# Interface substitutions in a nanobody against an ArsR family regulator

The target was an ArsR family transcriptional regulator from Gammaproteobacteria.

Target sequence: MDSLTVCKALADDTRLCVLLLLLERGELCVCDLMDVLILSQPKVSRHLAMLRNADLVCSERRGQWMYYRLDPNLPAWVTSMLQAATQGYVARMQELTINSDNGGQPCCQTAC

Starting nanobody, numbered sequentially along the chain: EVQLVESGGGLVQAGGSLRLSCVASGITIENKFMAWYRQPPGNERDWVATIGGEYTSYADSVKGRFTVSRDNAKNTLYLQMNSLEPEDTATYYCWDTIRYIWGQGTLVTVSS

Structure prediction before any mutation:
């Protein structure tokens, strides 16, 4: 994993938001990401595939739903980049927090 | 071996306050993204709050009532909970969002 590959993955509002949300919350399913980002499932899935192909995220099936998280084996320099990036995206992250209702029920209980 | 041990839960009347603690060992929590989650009886875990560096964020249901903080010298994460409501009844967990390490939880019961 090299710095250019990581920088290219981060150079998109949607992909950066996905990574920072996963850093903030640990794991989210596709439905959570659709709701928070206000995007269609095909758009969210396309960005998730790009992040997975860059080895930045991994997925796990739980029942009929896919959950995503940051790759737990990410190098420290990558996790440090993401942590620093939150400082430059505070307003955007606050906007996303307002969009996400209190994760009171798994979004994947509804048909996605 | 990394351990997260929550404490400070108990029975409290509606409108009351509690301060939860999470003591970390085996990792240094300074500058890491650490989160509080809660699991209401019979329900899934809900995100409550996250702290990372100077970054803090809160679920809408607790915003203005709960405050996340940490004491780096004691390697301890805190959740100050004010104006507690019966809906805040849950087992509260702290969590390292990158490593997916969970504590054992501390029970908070808010009675009317």
């Amino acid at each position: 994993m090299d710095s250019l590959t990581v920088c290219k993955a981060l150079a998109d509002d949607t992909r950066l938001c996905v990574l920072l949300l996963l850093l903030e919350r640990g794991e989210l399913c596709v439905c959570d990401l659709m709701d928070v980002l206000i995007l269609s499932q095909p758009k969210v899935s396309r960005h998730l595939a790009m992040l997975r192909n860059a080895d930045l995220v991994c997925s796990e099936r739980r029942g009929q739903w896919m959950y995503y998280r940051l790759d737990p084996n990410l190098p420290a320099w990558v996790t440090s980049m993401l942590q620093a990036a939150t400082q430059g995206y505070v307003a955007r992250m606050q906007e996303l927090t307002i969009n996400s209702d209190n994760g009171g029920q798994p979004c994947c209980q509804t048909a996605c | 071996e990394v351990q997260l041990v929550e404490s400070g839960g108990g029975l409290v009347q509606a409108g009351g306050s509690l301060r939860l603690s999470c003591v970390a060992s085996g990792i240094t929590i300074e500058n890491k993204f650490m989160a509080w989650y809660r699991q209401p009886p019979g329900n899934e875990r809900d995100w409550v709050a996250t702290i990372g560096g100077e970054y803090t964020s809160y679920a809408d249901s607790v915003k203005g009532r709960f405050t996340v903080s940490r004491d780096n010298a004691k390697n301890t994460l805190y959740l100050q909970m004010n104006s507690l409501e019966p809906e805040d009844t849950a087992t509260y967990y702290c969590w390292d969002t990158i490593r997916y390490i969970w504590g054992q939880g501390t029970l908070v019961t808010v009675s009317s």

All complexes were modelled, and all binding outcomes were predicted from them rather than measured.

## Contacts around target residues L23 to G26

The first design combined binder substitutions F33M and T97P, and its predicted binding was far worse than that of the parent sequence (the best design so far, initially the starting nanobody). F33 in CDR1 had rested against target L23, Q83 and T86, while T97 in CDR3 had hydrogen-bonded to the target L23 backbone. Proline cannot donate such a bond, but no reliable binding pose emerged to test that explanation.

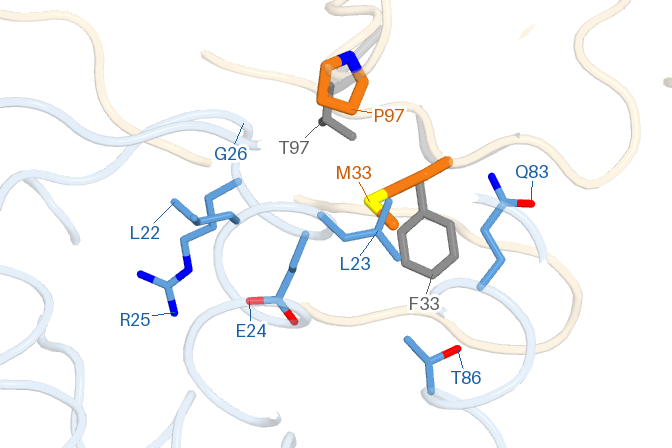
F33M and T97P overlaid on the parent pose near target L23, Q83 and T86, with old side chains gray, new ones orange and target residues blue. Here and below, any dashes link polar atoms that lie close in one sampled model; the description keeps to bonds found in a majority of the models.

With Y55E and W95F applied to the parent sequence, binding was expected to weaken greatly. Y55 in CDR2 had hydrogen-bonded to target E24, and W95 in CDR3 had lain against target R25 and G26. The variant's placement was uncertain, though a glutamate beside target E24 would plausibly be repelled.

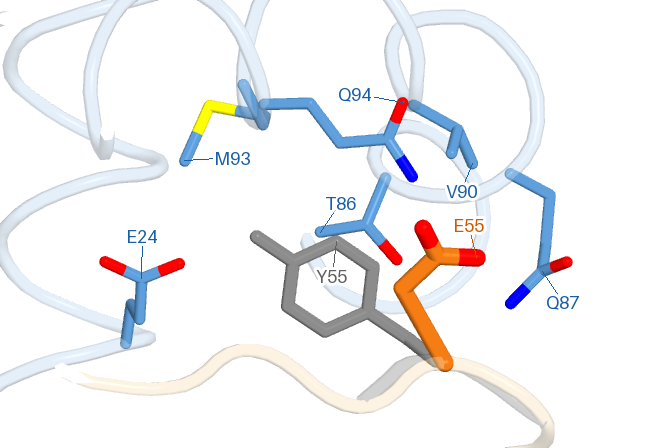
Y55E overlaid on the parent pose near target E24, T86 and M93.

The S57R and Y100R variant was a stronger predicted binder than the parent sequence and replaced it. In a shifted pose, R57 in CDR2 exchanged serine's hydrogen bond to target E24 for a salt bridge, contacted target M93 and Q94, and bonded to the M93 backbone. R100 in CDR3 traded a hydrogen bond to the target G26 backbone for a salt bridge with target E27. Together, these gains apparently outweighed the nearby positive charges of target R25, R62 and R69.

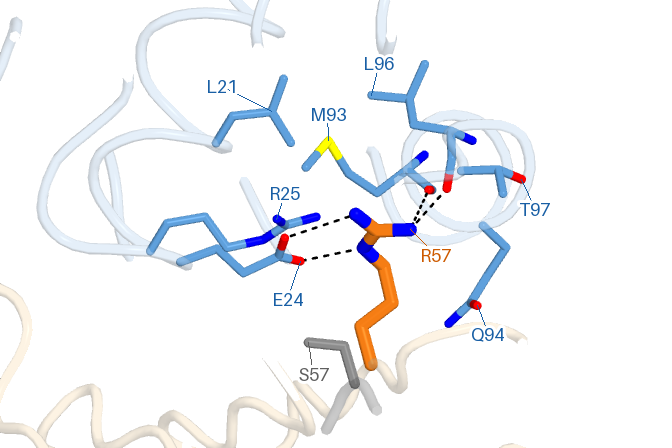
S57R beside target E24, R25, M93 and Q94.

## CDR2 and the target surface around E24 and M93

Relative to the new parent sequence, T50K and R57L made the predicted interaction far weaker. Binder T50 had hydrogen-bonded to the backbone of target E24, so both substitutions altered partners of that residue. No dependable pose was found; lysine may have been too long for the site, and leucine could not maintain the salt bridge.

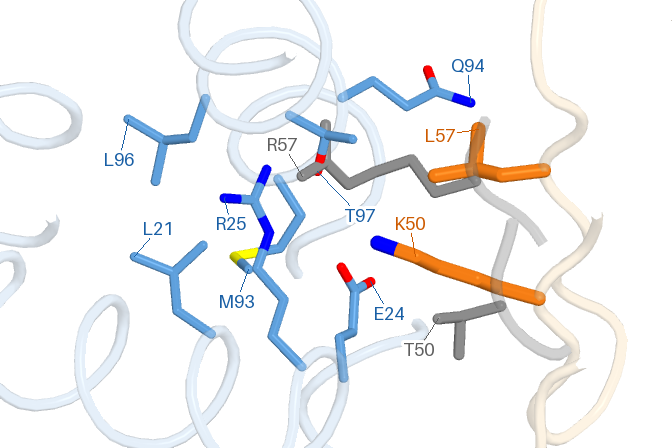
R57L and T50K near target E24, R25 and M93.

R57M with I98Y was predicted to make the nanobody hold the target much less tightly than the parent sequence did. Methionine kept much of arginine's reach without its charge, while tyrosine added bulk where I98 in CDR3 had met target L23. Either could have mattered, as the complex could not be modelled reliably.

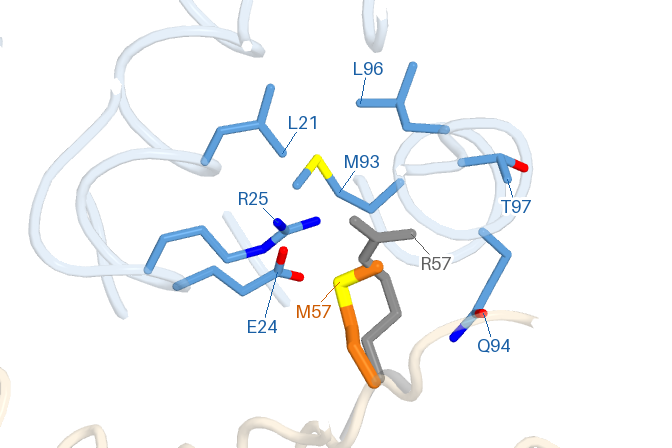
R57M overlaid on the parent pose near target E24, M93 and Q94.

For Y55L and R57A, computed binding was far worse than for the parent sequence. Both original side chains had made polar contacts with target E24, which neither replacement could supply. That loss may explain why no convincing pose appeared.

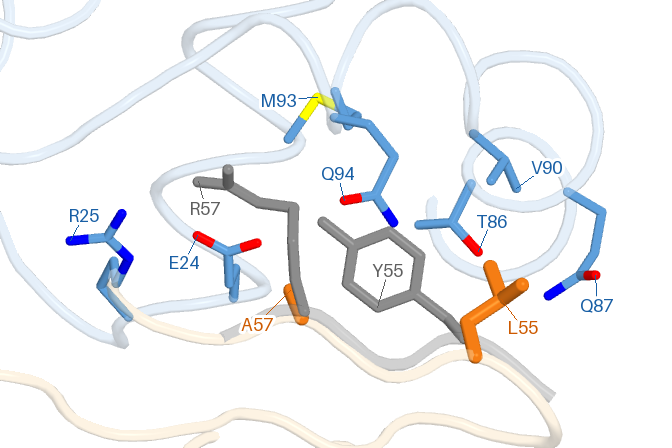
R57A and Y55L overlaid on the parent pose near target E24, T86 and M93.

When F33Q and R57Y were introduced into the parent sequence, predicted binding fell sharply. Glutamine put a polar group where phenylalanine had covered target L23, and tyrosine lacked the charge to pair with target E24. Both were plausible costs, although the new geometry remained uncertain.

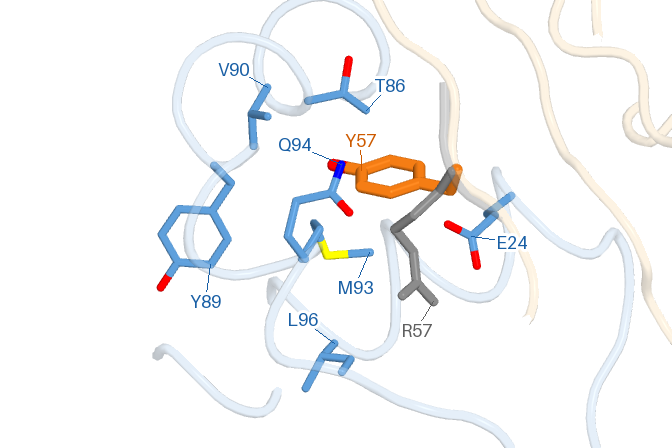
R57Y overlaid on the parent pose near target E24, V90 and M93.

The E54R and R57P variant, set against the parent sequence, was a much weaker predicted binder. Binder E54 had only grazed target Q87, whereas R57 had engaged target E24, M93 and Q94. Proline removed the charged side chain and may have distorted CDR2, but no trustworthy pose was available.

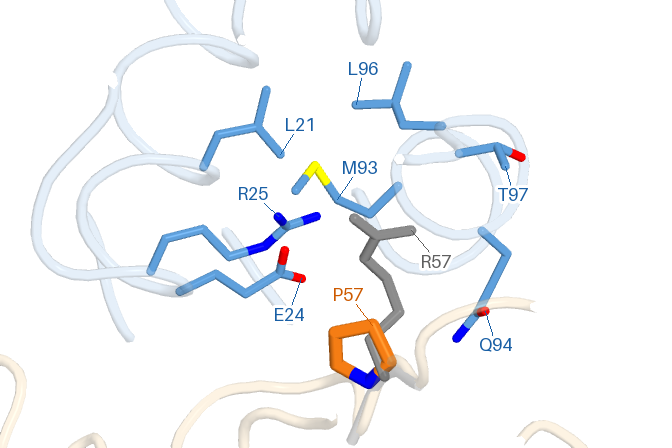
R57P overlaid on the parent pose near target E24, M93 and Q94.

## CDR1 and CDR2 side chains

Relative to the parent sequence, A35V and T56Y made the modelled interaction far weaker. Binder position 35 still brushed target E24, and position 56 kept its backbone hydrogen bond to target Q94. Hydrogen bonds around target E24 and R25 were rearranged, with both gains and losses, so the contacts did not clearly explain so large a decline.

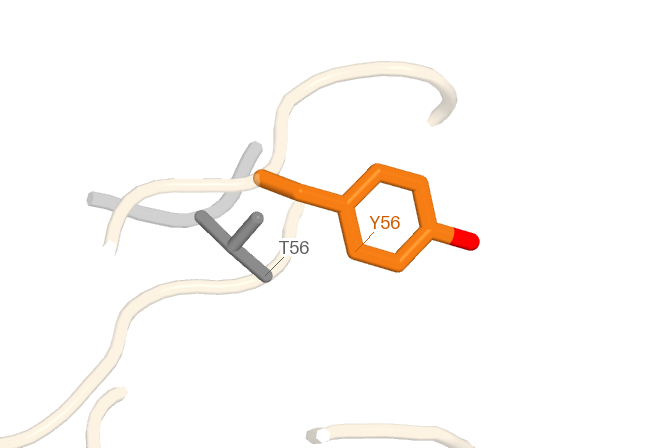
T56Y, with no target residue close enough to be drawn.

F33L and Y55R were predicted to loosen the parent sequence's hold considerably. They removed two aromatic rings, one against target L23, Q83 and T86 and the other against target E24, T86 and M93. The variant could not be placed with confidence; the replacements perhaps covered these surfaces less well.

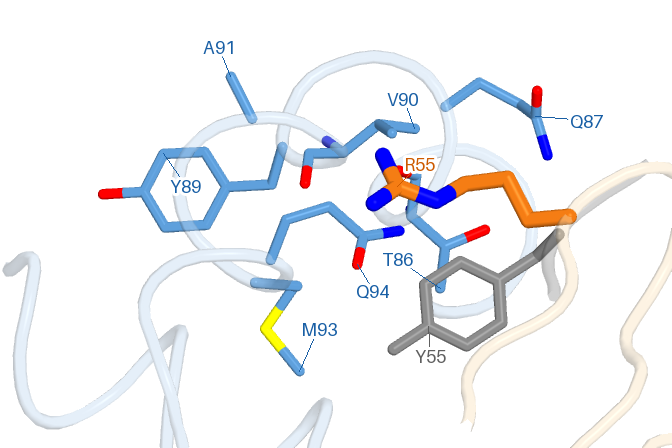
Y55R overlaid on the parent pose near target T86, V90 and M93.

## CDR3, CDR2 and the target segment from L23 to E27

For R57S and R100F, predicted binding was worse than for the parent sequence. The pose shifted, with S57 hydrogen-bonding to target E24 and F100 lying against target E27 and R69. These contacts apparently did not make up for the lost salt bridges.

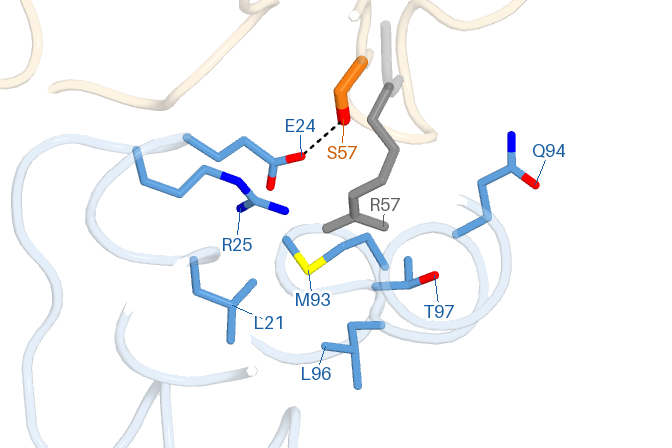
R57S near target E24, M93 and Q94.

With W95F and I98L applied to the parent sequence, binding was expected to strengthen, and both were carried forward. F95 rested on target G26, giving up tryptophan's hydrogen bond to the target R25 backbone. L98 only skimmed target L70, T79 and Q83, whereas isoleucine had contacted target L23. These contacts did not explain the gain, but the result suggested that Y55E had been the greater liability when paired with W95F earlier.

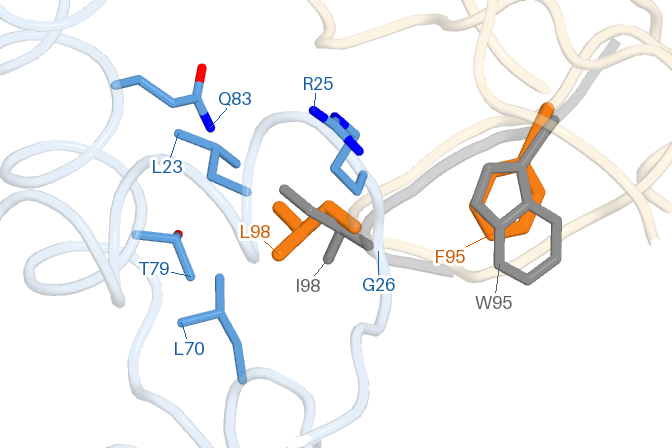
I98L and W95F near target L23, G26, L70 and T79.

The R57F and R100S variant was a far weaker predicted binder than the updated parent sequence. The nanobody adopted a different pose, with F57 against target L23, T79, S80 and Q83 and S100 just reaching target V90 and Q94. The lost salt bridges to target E24 and E27 may have helped to orient it.

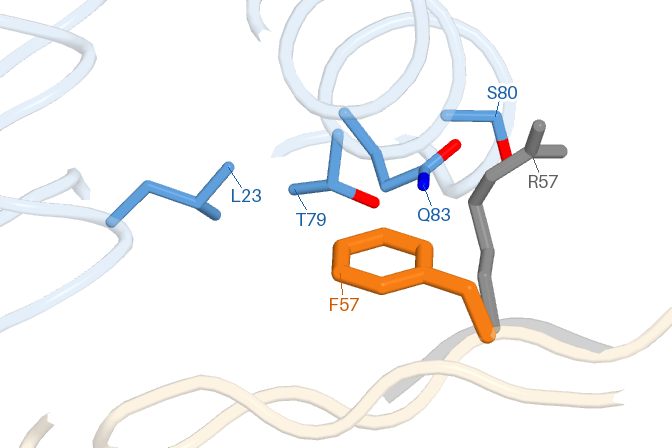
R57F near target L23, T79, S80 and Q83, with the parent overlaid on the new pose.

Relative to the parent sequence, Y58D and R100W made the predicted interaction stronger, and both were retained. W100 lost the salt bridge but lay against target G26, E27 and R69, plausibly relieving repulsion from target R62 and R69. Binder position 58 made no consistent target contact before or after, although framework residues W47 and S61 gained contacts with target D101. The two substitutions' contributions could not be separated.

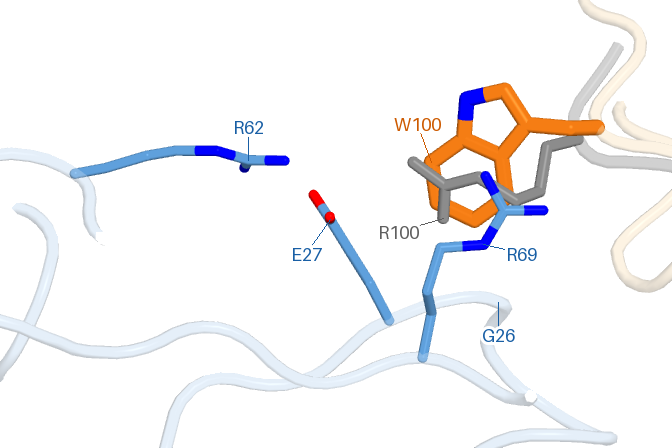
R100W beside target G26, E27, R62 and R69.

T56S with T97H was predicted to bind much less tightly than this new parent sequence. Binder position 56 remained in marginal contact with target Q94. H97 bonded to the backbone of target G26 instead of L23, and binder F95 lost its contact with target G26, suggesting that the larger ring disturbed the local fit.

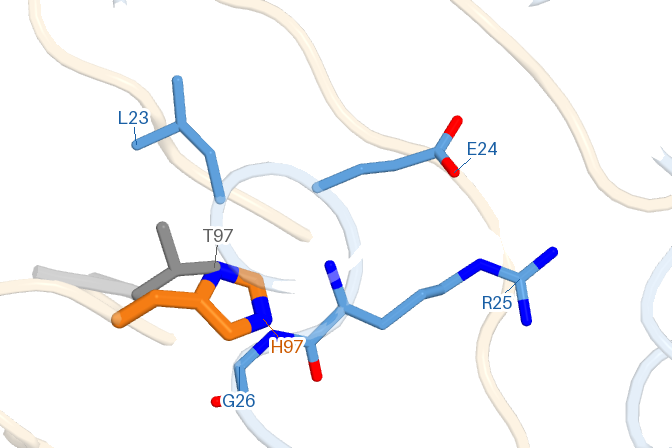
T97H beside target L23, E24, R25 and G26.

For M34I and R57S, computed binding was far worse than for the parent sequence. The pose shifted, S57 kept none of arginine's contacts with target E24, M93, Q94 and L96, and the framework lost its contacts with target D101. Binder position 34 had no stable target contact in either form, but an indirect effect of M34I could not be excluded.

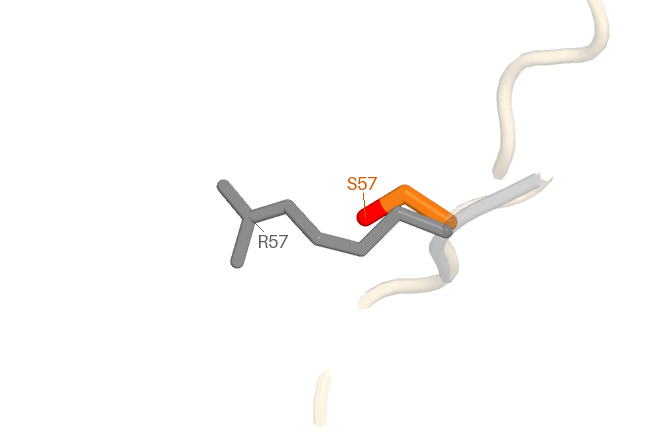
R57S with the parent overlaid on the new pose and no target residue close enough to be drawn.

## The whole interface

The best design carried S57R, Y58D, W95F, I98L and Y100W. It had a confidently modelled interface and was predicted to bind far better than the starting nanobody.

Final sequence: EVQLVESGGGLVQAGGSLRLSCVASGITIENKFMAWYRQPPGNERDWVATIGGEYTRDADSVKGRFTVSRDNAKNTLYLQMNSLEPEDTATYYCFDTLRWIWGQGTLVTVSS

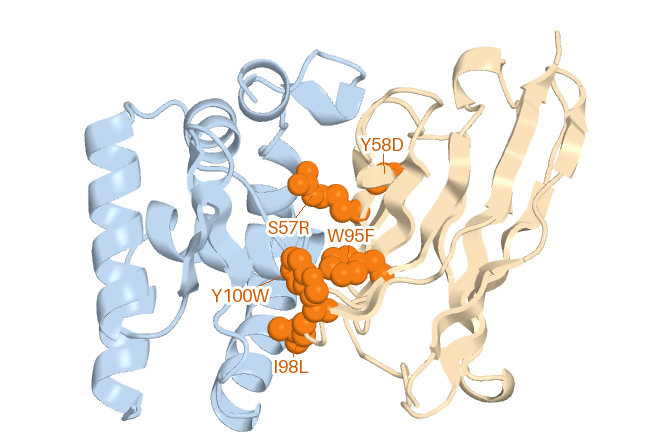
The final complex, with the target pale blue, the binder pale orange and side chains that differ from the start as orange spheres.

The predictions favored a binder that surrounded target E24 with polar partners: threonine at position 50, tyrosine at 55 and arginine at 57, which also reached the backbone of target M93 and L96. Around target L23, they favored hydrophobic side chains at binder positions 33 (phenylalanine) and 98 (leucine), with a small hydrogen-bond donor, threonine, at 97. Aromatic rings at binder positions 95 and 100 suited the target surface formed by G26, E27 and R69.

The predictions disfavored every design that replaced binder R57, F33, Y55 or T97, as well as those enlarging position 50 or positions 35 and 56 together. Because all substitutions were made in pairs, these preferences at single positions remained inferences.